# A nanobody against a bacterial antibiotic biosynthesis monooxygenase

Target monooxygenase: MIIISACIDTEPGTVEAMTDAITTMMKASEAEEGCYSYVFSIEVGNPTNIRIFERWEDEAALKAHFKTPHMAAFQAAMAEHPPKGMDLKVFDVTGEIPMPDVS

Starting nanobody, numbered sequentially along the chain: EVQLQESGGGLVQAGGSLRLSCAASGSISGIYLTGWYRQAPGKQREVVAVITTEGIIYYVDSVKGRFTISRDNAKNTVYLQMNSLKPEDTAVYYCNVNYPYSWEDLEWGKGTLVTVSS

Here is the predicted structure of the unmutated complex.
């Protein structure tokens, strides 16, 4: 199972300008086979920082995601509104664990 | 790092055609996304067309049906065939490339000027 954790630091006004592209990307990505979660969020107290969480069945599902028309459209929108910075981490996870005993 | 060079711009009458080329210094066969963007004087750069390694294509609505993007991996070149040109198409045209699993700002070409006279 693949998890992606990313953040995008944007210029003021970019989130508003990209809302339609982001909404289209999320809806289309959630409909893909092997997509378990695909969400963009605004960081509380930092409205120019977009937090991205993705969960994919496997690497093959993620590779297919990069070959979709909605990914190409989103990448084109990103090039129109280049971020100030971004960080992306990809994790290969074996599964969910219960909450550890914190007593 | 792939270096990019645009060519094929020039002065053309409205209704005419031009073919832009974007030559890459290295192989583009593994490059996820290649595309053309344009910037008119005093405006922000906007997408024109993009094409993936698998041949998935996106066009902005204003050029759909008039422009055709293609890529020739053997020649490491991306093309933009521009037909039925309008004065509104006047801009500097830029190409870029994007690699899989990279979100960083990639290299832009230097641009090629297209001027469409009425």
């Amino acid at each position: 199972m693949i998890i992606i954790s990313a953040c995008i630091d944007t210029e003021p006004g970019t989130v508003e300008a990209m809302t339609d592209a982001i909404t289209t990307m999320m809806k289309a990505s959630e409909a893909e086979e092997g997509c378990y979660s695909y969400v963009f969020s605004i960081e509380v107290g930092n409205p120019t920082n977009i937090r991205i969480f993705e969960r994919w069945e496997d690497e093959a599902a993620l590779k297919a995601h990069f070959k979709t028309p909605h990914m190409a459209a989103f990448q084109a929108a990103m090039a129109e509104h280049p971020p100030k910075g971004m960080d992306l981490k990809v994790f290969d996870v074996t599964g969910e664990i219960p909450m550890p005993d914190v007593s | 790092e792939v270096q990019l060079q645009e060519s094929g711009g020039g002065l053309v009458q409205a209704g005419g055609s031009l073919r832009l080329s974007c030559a890459a210094s290295g192989s583009i066969s593994g490059i996820y996304l290649t595309g053309w963007y344009r910037q008119a004087p005093g405006k922000q750069r906007e997408v024109v067309a993009v094409i993936t390694t698998e041949g998935i294509i996106y066009y902005v609505d204003s050029v759909k049906g008039r422009f055709t993007i293609s890529r020739d991996n053997a020649k490491n070149t991306v093309y933009l065939q521009m037909n039925s040109l309008k004065p509104e198409d006047t801009a500097v045209y830029y190409c870029n490339v994007n690699y899989p699993y990279s979100w960083e700002d990639l290299e832009w070409g230097k641009g090629t000027l297209v001027t469409v006279s009425s």

Binding was never measured; every structure and outcome here is a computed prediction.

## CDR1, CDR2 and nearby positions

The first round made Y32R/N98H/D105Y in the binder and was predicted to impair binding. In CDR1, Y32 had rested against target F66, M71 and Q75 and hydrogen-bonded to the F66 backbone, while binder N98 and D105 only grazed the target. The variant could not be placed reliably. Losing the aromatic ring is a plausible cause, though it was not tested alone.

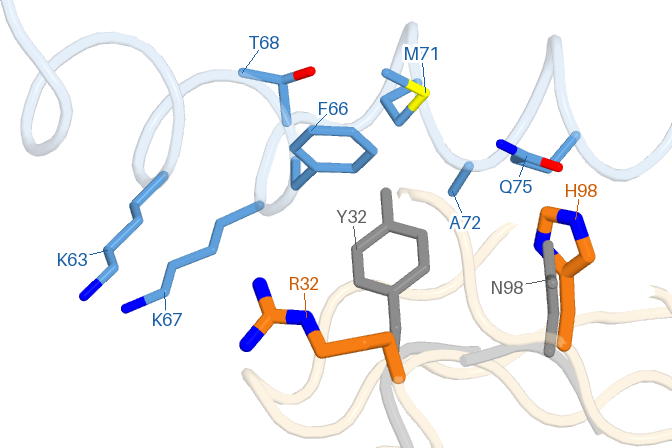
Y32R/N98H overlaid on the earlier pose near target F66, M71 and Q75, with old side chains gray, new ones orange and target residues blue. These views use one predicted model apiece and draw its polar contacts as dashes; the text counts only contacts that most of the models share.

With L33P/N96D, also made in the starting design, the modelled interaction got weaker. Binder L33 had touched target A72 and Q75, and N96 had brushed target A79. No dependable pose emerged. Proline may have distorted CDR1, or the new charge may have been poorly accommodated.

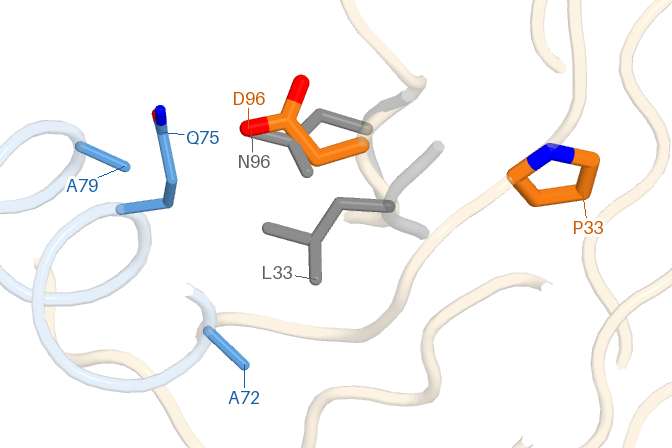
L33P/N96D overlaid on the earlier pose, beside target A72, Q75 and A79.

Y58L/D105E was expected to give a weaker binder than the start. The CDR2 ring of Y58 had covered target A73, whereas binder D105 hardly reached target P82. A flat ring may suit that helix surface better than leucine, but the variant's placement was too uncertain to tell.

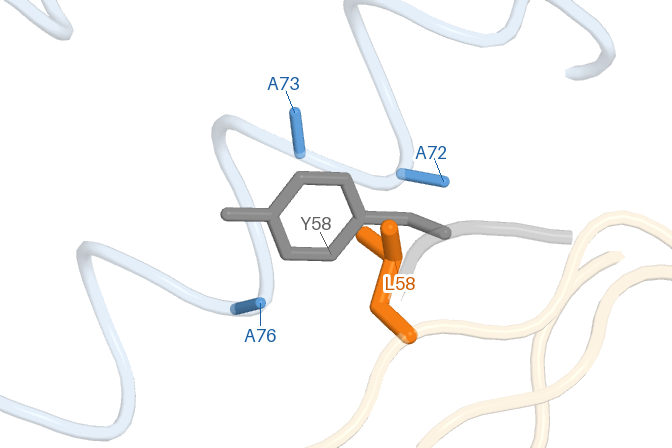
Y58L beside target A72, A73 and A76.

## CDR3 and the surrounding loops

I28T/E104V improved the modelled interface and became the best design so far. Binder position 28 had no stable target contact before or after. In CDR3, E104 had also lacked one, but valine settled against target P83 and G85. A small nonpolar side chain probably suits this uncharged patch better than a carboxylate, although I28T may have contributed indirectly.

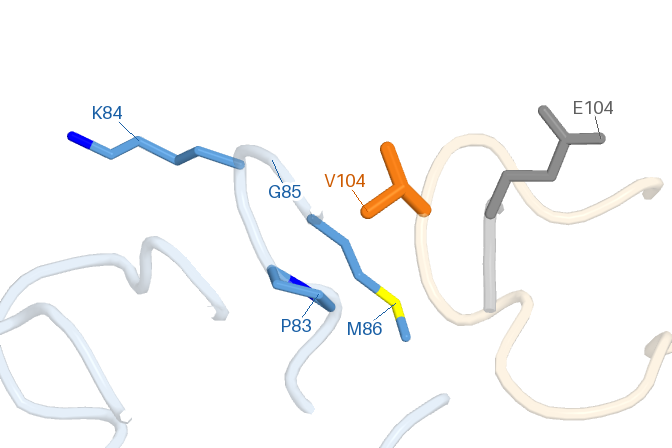
E104V beside target P83, K84, G85 and M86.

The next round, Y32R/Y58H/Y101R, was predicted to impair binding severely. Binder Y101 had nestled among target I4, F66, M86 and L88 and hydrogen-bonded to target E54. Y32 had shared F66 with it, and Y58 had lain on target A73 and A76. The variant had no trustworthy pose, perhaps because charged arginines are poor replacements for rings on a largely hydrophobic surface.

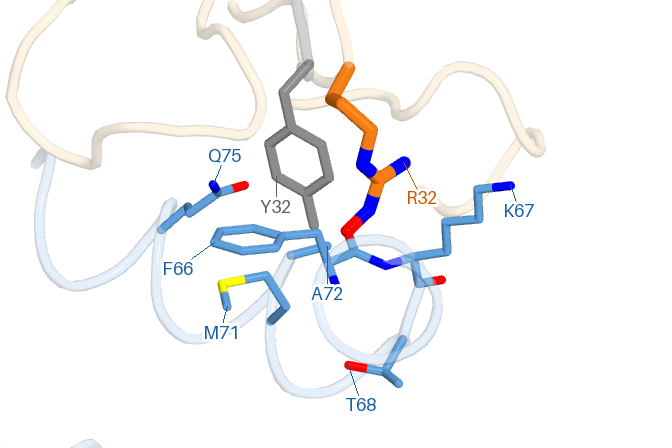
Y32R near target F66, M71, A72 and Q75.

After S102D/L106Q the modelled interaction got stronger, and both substitutions were kept. Binder D102 lightly touched target Q75 and M86, where serine had made no steady contact, and Q106 retained leucine's contact with target A79. In CDR1, Y32 gained packing against target A72 and a hydrogen bond to its backbone, while L33 reached target A76. The benefit may therefore have come from a subtle reseating of the nanobody.

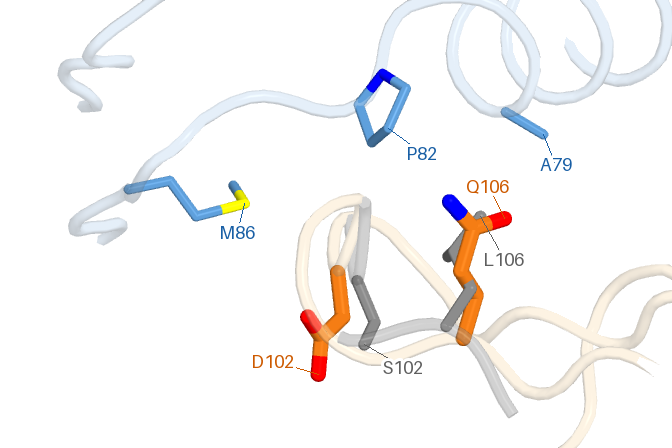
S102D/L106Q with target A79, P82 and M86.

I56D/Q106M made the modelled interface deteriorate sharply. Binder I56 had leaned on target K67 and P69, but aspartate only skimmed K67, despite their opposite charges. M106 still met target A79. Elsewhere, binder V47 gained a contact, while Y32 and L33 lost their recently added packing and Y101 lost a hydrogen bond to target Y38. This suggests that position 56 needs nonpolar bulk, though M106 may share the blame.

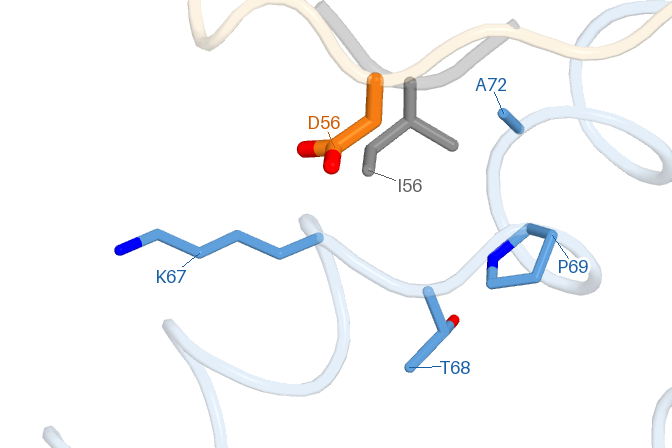
I56D beside target K67, T68 and P69.

The Y32E/W103V variant was expected to be a weaker binder than the best design so far. Binder W103 had filled a pocket lined by target I8, I52, F74, Q75, M78, P83 and M86; valine reached only M78 and P83. E32 gave up the tyrosine's packing and hydrogen bonds for a glancing contact with target Q75. Either loss of aromatic surface could explain the outcome.

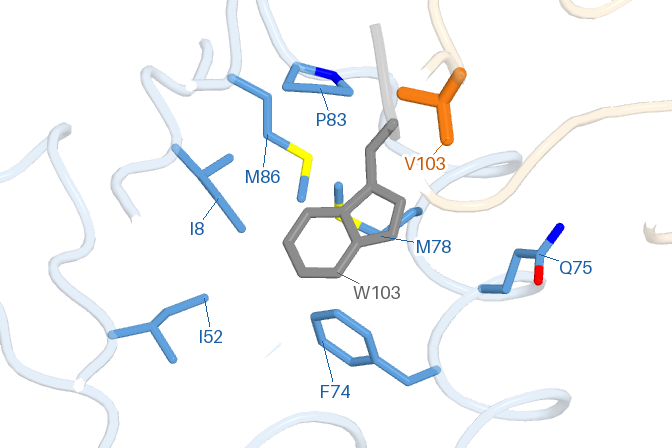
W103V among target I8, I52, F74, M78, P83 and M86.

## Along the target helix around Q75

L33I left predicted binding essentially unchanged and was not carried forward. Isoleucine kept target A72 and Q75 but lost A76, which binder V47 and Y58 picked up. Binder Y32 and Y37 each lost a hydrogen bond to the target backbone. The helix apparently accepted either aliphatic shape, with some redistribution of contacts.

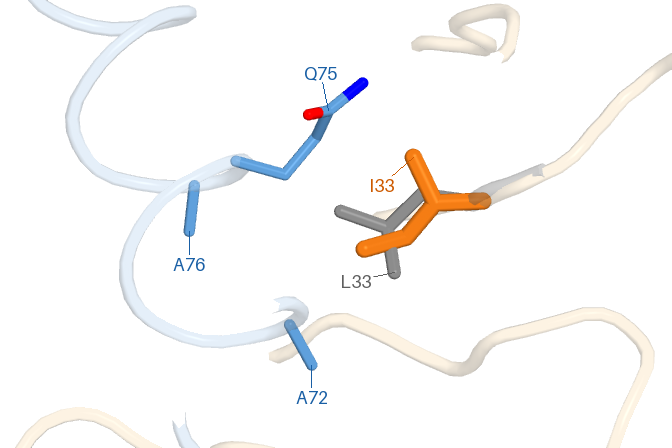
L33I against target A72, Q75 and A76.

Y58F/Y99F, which removed two hydroxyl groups, was predicted to impair binding. Binder F58 still covered target A73. The backbone of Y99 had hydrogen-bonded to target Q75, but F99 scarcely touched it, and binder Y101 lost its bond to target Y38. Since phenylalanine has the same backbone atoms as tyrosine, a shift in CDR3 is a reasonable inference.

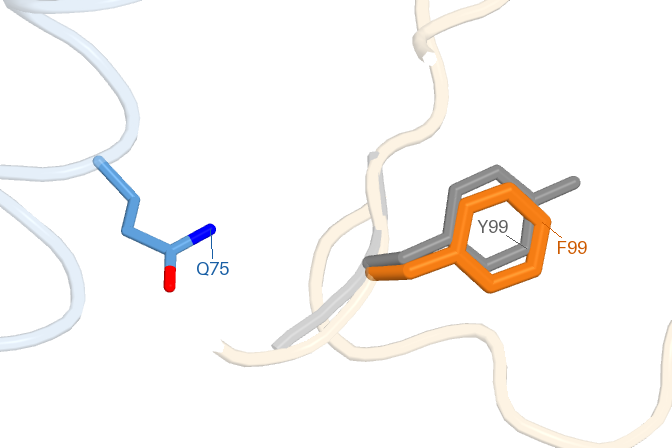
Y99F beside target Q75.

## The hydrophobic pocket and the interface rim

With V104F, the modelled interaction got weaker. Phenylalanine kept valine's contacts with target G85 and M86 and added P83, which valine no longer reached in this background. However, binder Y101 lost its hydrogen bonds to target Y38 and H65. The larger ring may have gained local packing at the cost of displacing a more valuable residue.

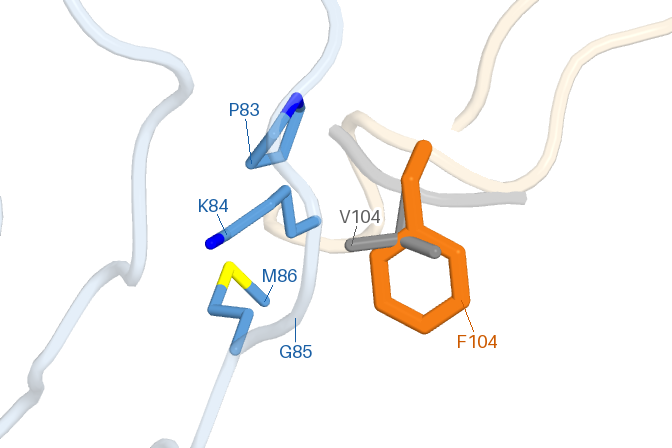
V104F against target P83, G85 and M86.

I56L made no appreciable difference to predicted binding, so isoleucine stayed. Leucine kept target P69 and exchanged K67 for T68. Taken with the aspartate variant, this suggests that nonpolar contact with P69 mattered more than the exact branching.

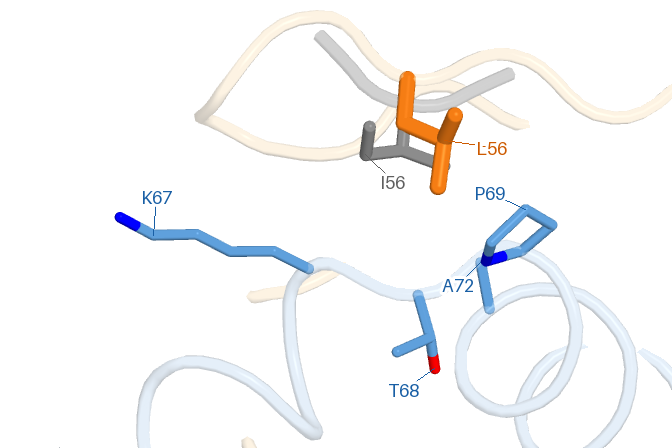
I56L near target K67, T68 and P69.

V50D/Y101I/W103L was expected to yield a far weaker binder. V50 had touched target A76, W103 had occupied the pocket, and Y101 had combined hydrophobic packing with hydrogen bonds to target Y38, E54 and H65. No reliable complex was obtained. Isoleucine cannot supply those bonds, leucine is smaller than tryptophan, and aspartate is costly to bury, so each substitution could have contributed.

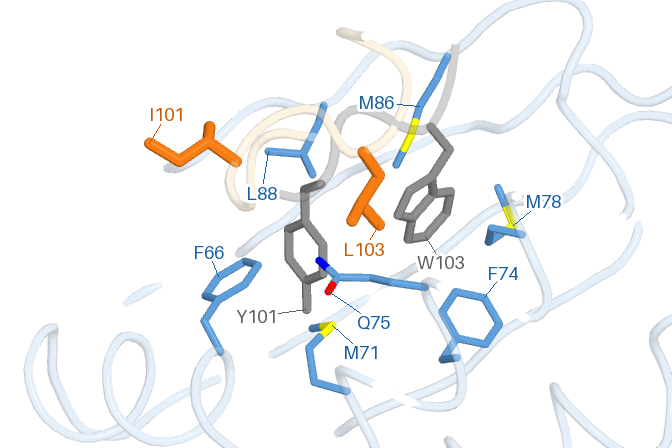
Y101I/W103L among target F66, M71, F74, M78, M86 and L88.

W103F alone was predicted to improve binding and entered the best design so far. Phenylalanine kept target I8, F74, Q75, M78, P83 and M86, while losing I52 and the hydrogen bond to Q75. Those contacts do not explain the gain. A compact aromatic ring may fit the pocket more comfortably while still filling it better than valine or leucine.

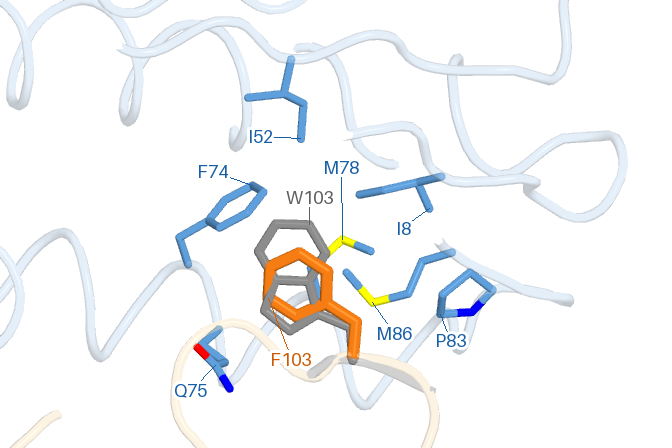
W103F among target I8, I52, F74, Q75, M78 and M86.

The binder substitutions E54D/D105N/Q106S improved the modelled interface and were retained. D54 touched target K67 as glutamate had, position 105 remained without a steady partner, and S106 let go of target A79. Binder Y32 also lost its hydrogen bond to the backbone of target F66. Nothing in these contacts accounts for the improvement, and no single substitution can be credited.

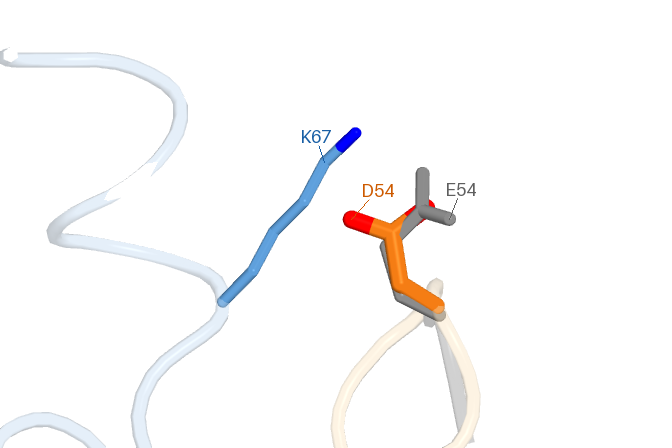
Binder E54D beside target K67.

With Y58H the modelled interaction stayed about as strong, and tyrosine was kept. Histidine lay against target A73 just as tyrosine had, consistent with a site that accepts different flat rings.

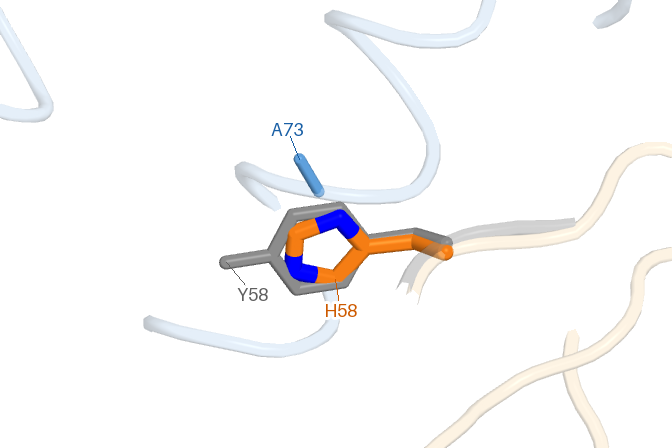
Y58H against target A73.

## The interface as a whole

The best design overall carried I28T/E54D/S102D/W103F/E104V/D105N/L106S. Its interface was modelled with confidence, and it was expected to be a far stronger binder than the start.

Final nanobody: EVQLQESGGGLVQAGGSLRLSCAASGSTSGIYLTGWYRQAPGKQREVVAVITTDGIIYYVDSVKGRFTISRDNAKNTVYLQMNSLKPEDTAVYYCNVNYPYDFVNSEWGKGTLVTVSS

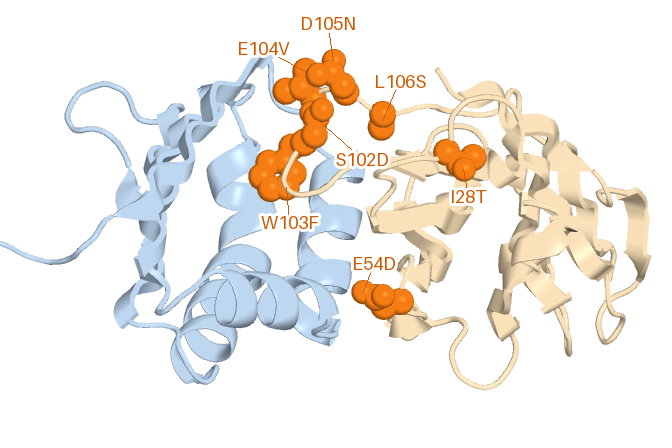
The final complex, with the target pale blue, the binder pale orange and side chains that differ from the start as orange spheres.

The predictions favored an interface carried by aromatic binder residues. Y32 lay across target F66, M71, A72 and Q75, and Y101 joined hydrophobic packing to hydrogen bonds with target Y38, E54 and H65. Position 103 filled the pocket around target F74, M78 and M86, where phenylalanine outperformed tryptophan.

Around that core, they favored leucine or isoleucine at binder positions 33 and 56, a ring at 58, and a small hydrophobic residue such as valine at 104. Polar residues at 102, 105 and 106, and aspartate at 54, were supported only in combinations. The changes to avoid, judging mostly from combined substitutions, were charges at 32, 50, 56 or 101, proline at 33, aliphatic replacements for the CDR3 rings at 101 and 103, and extra bulk at 104 that disturbed the hydrogen bonds of Y101.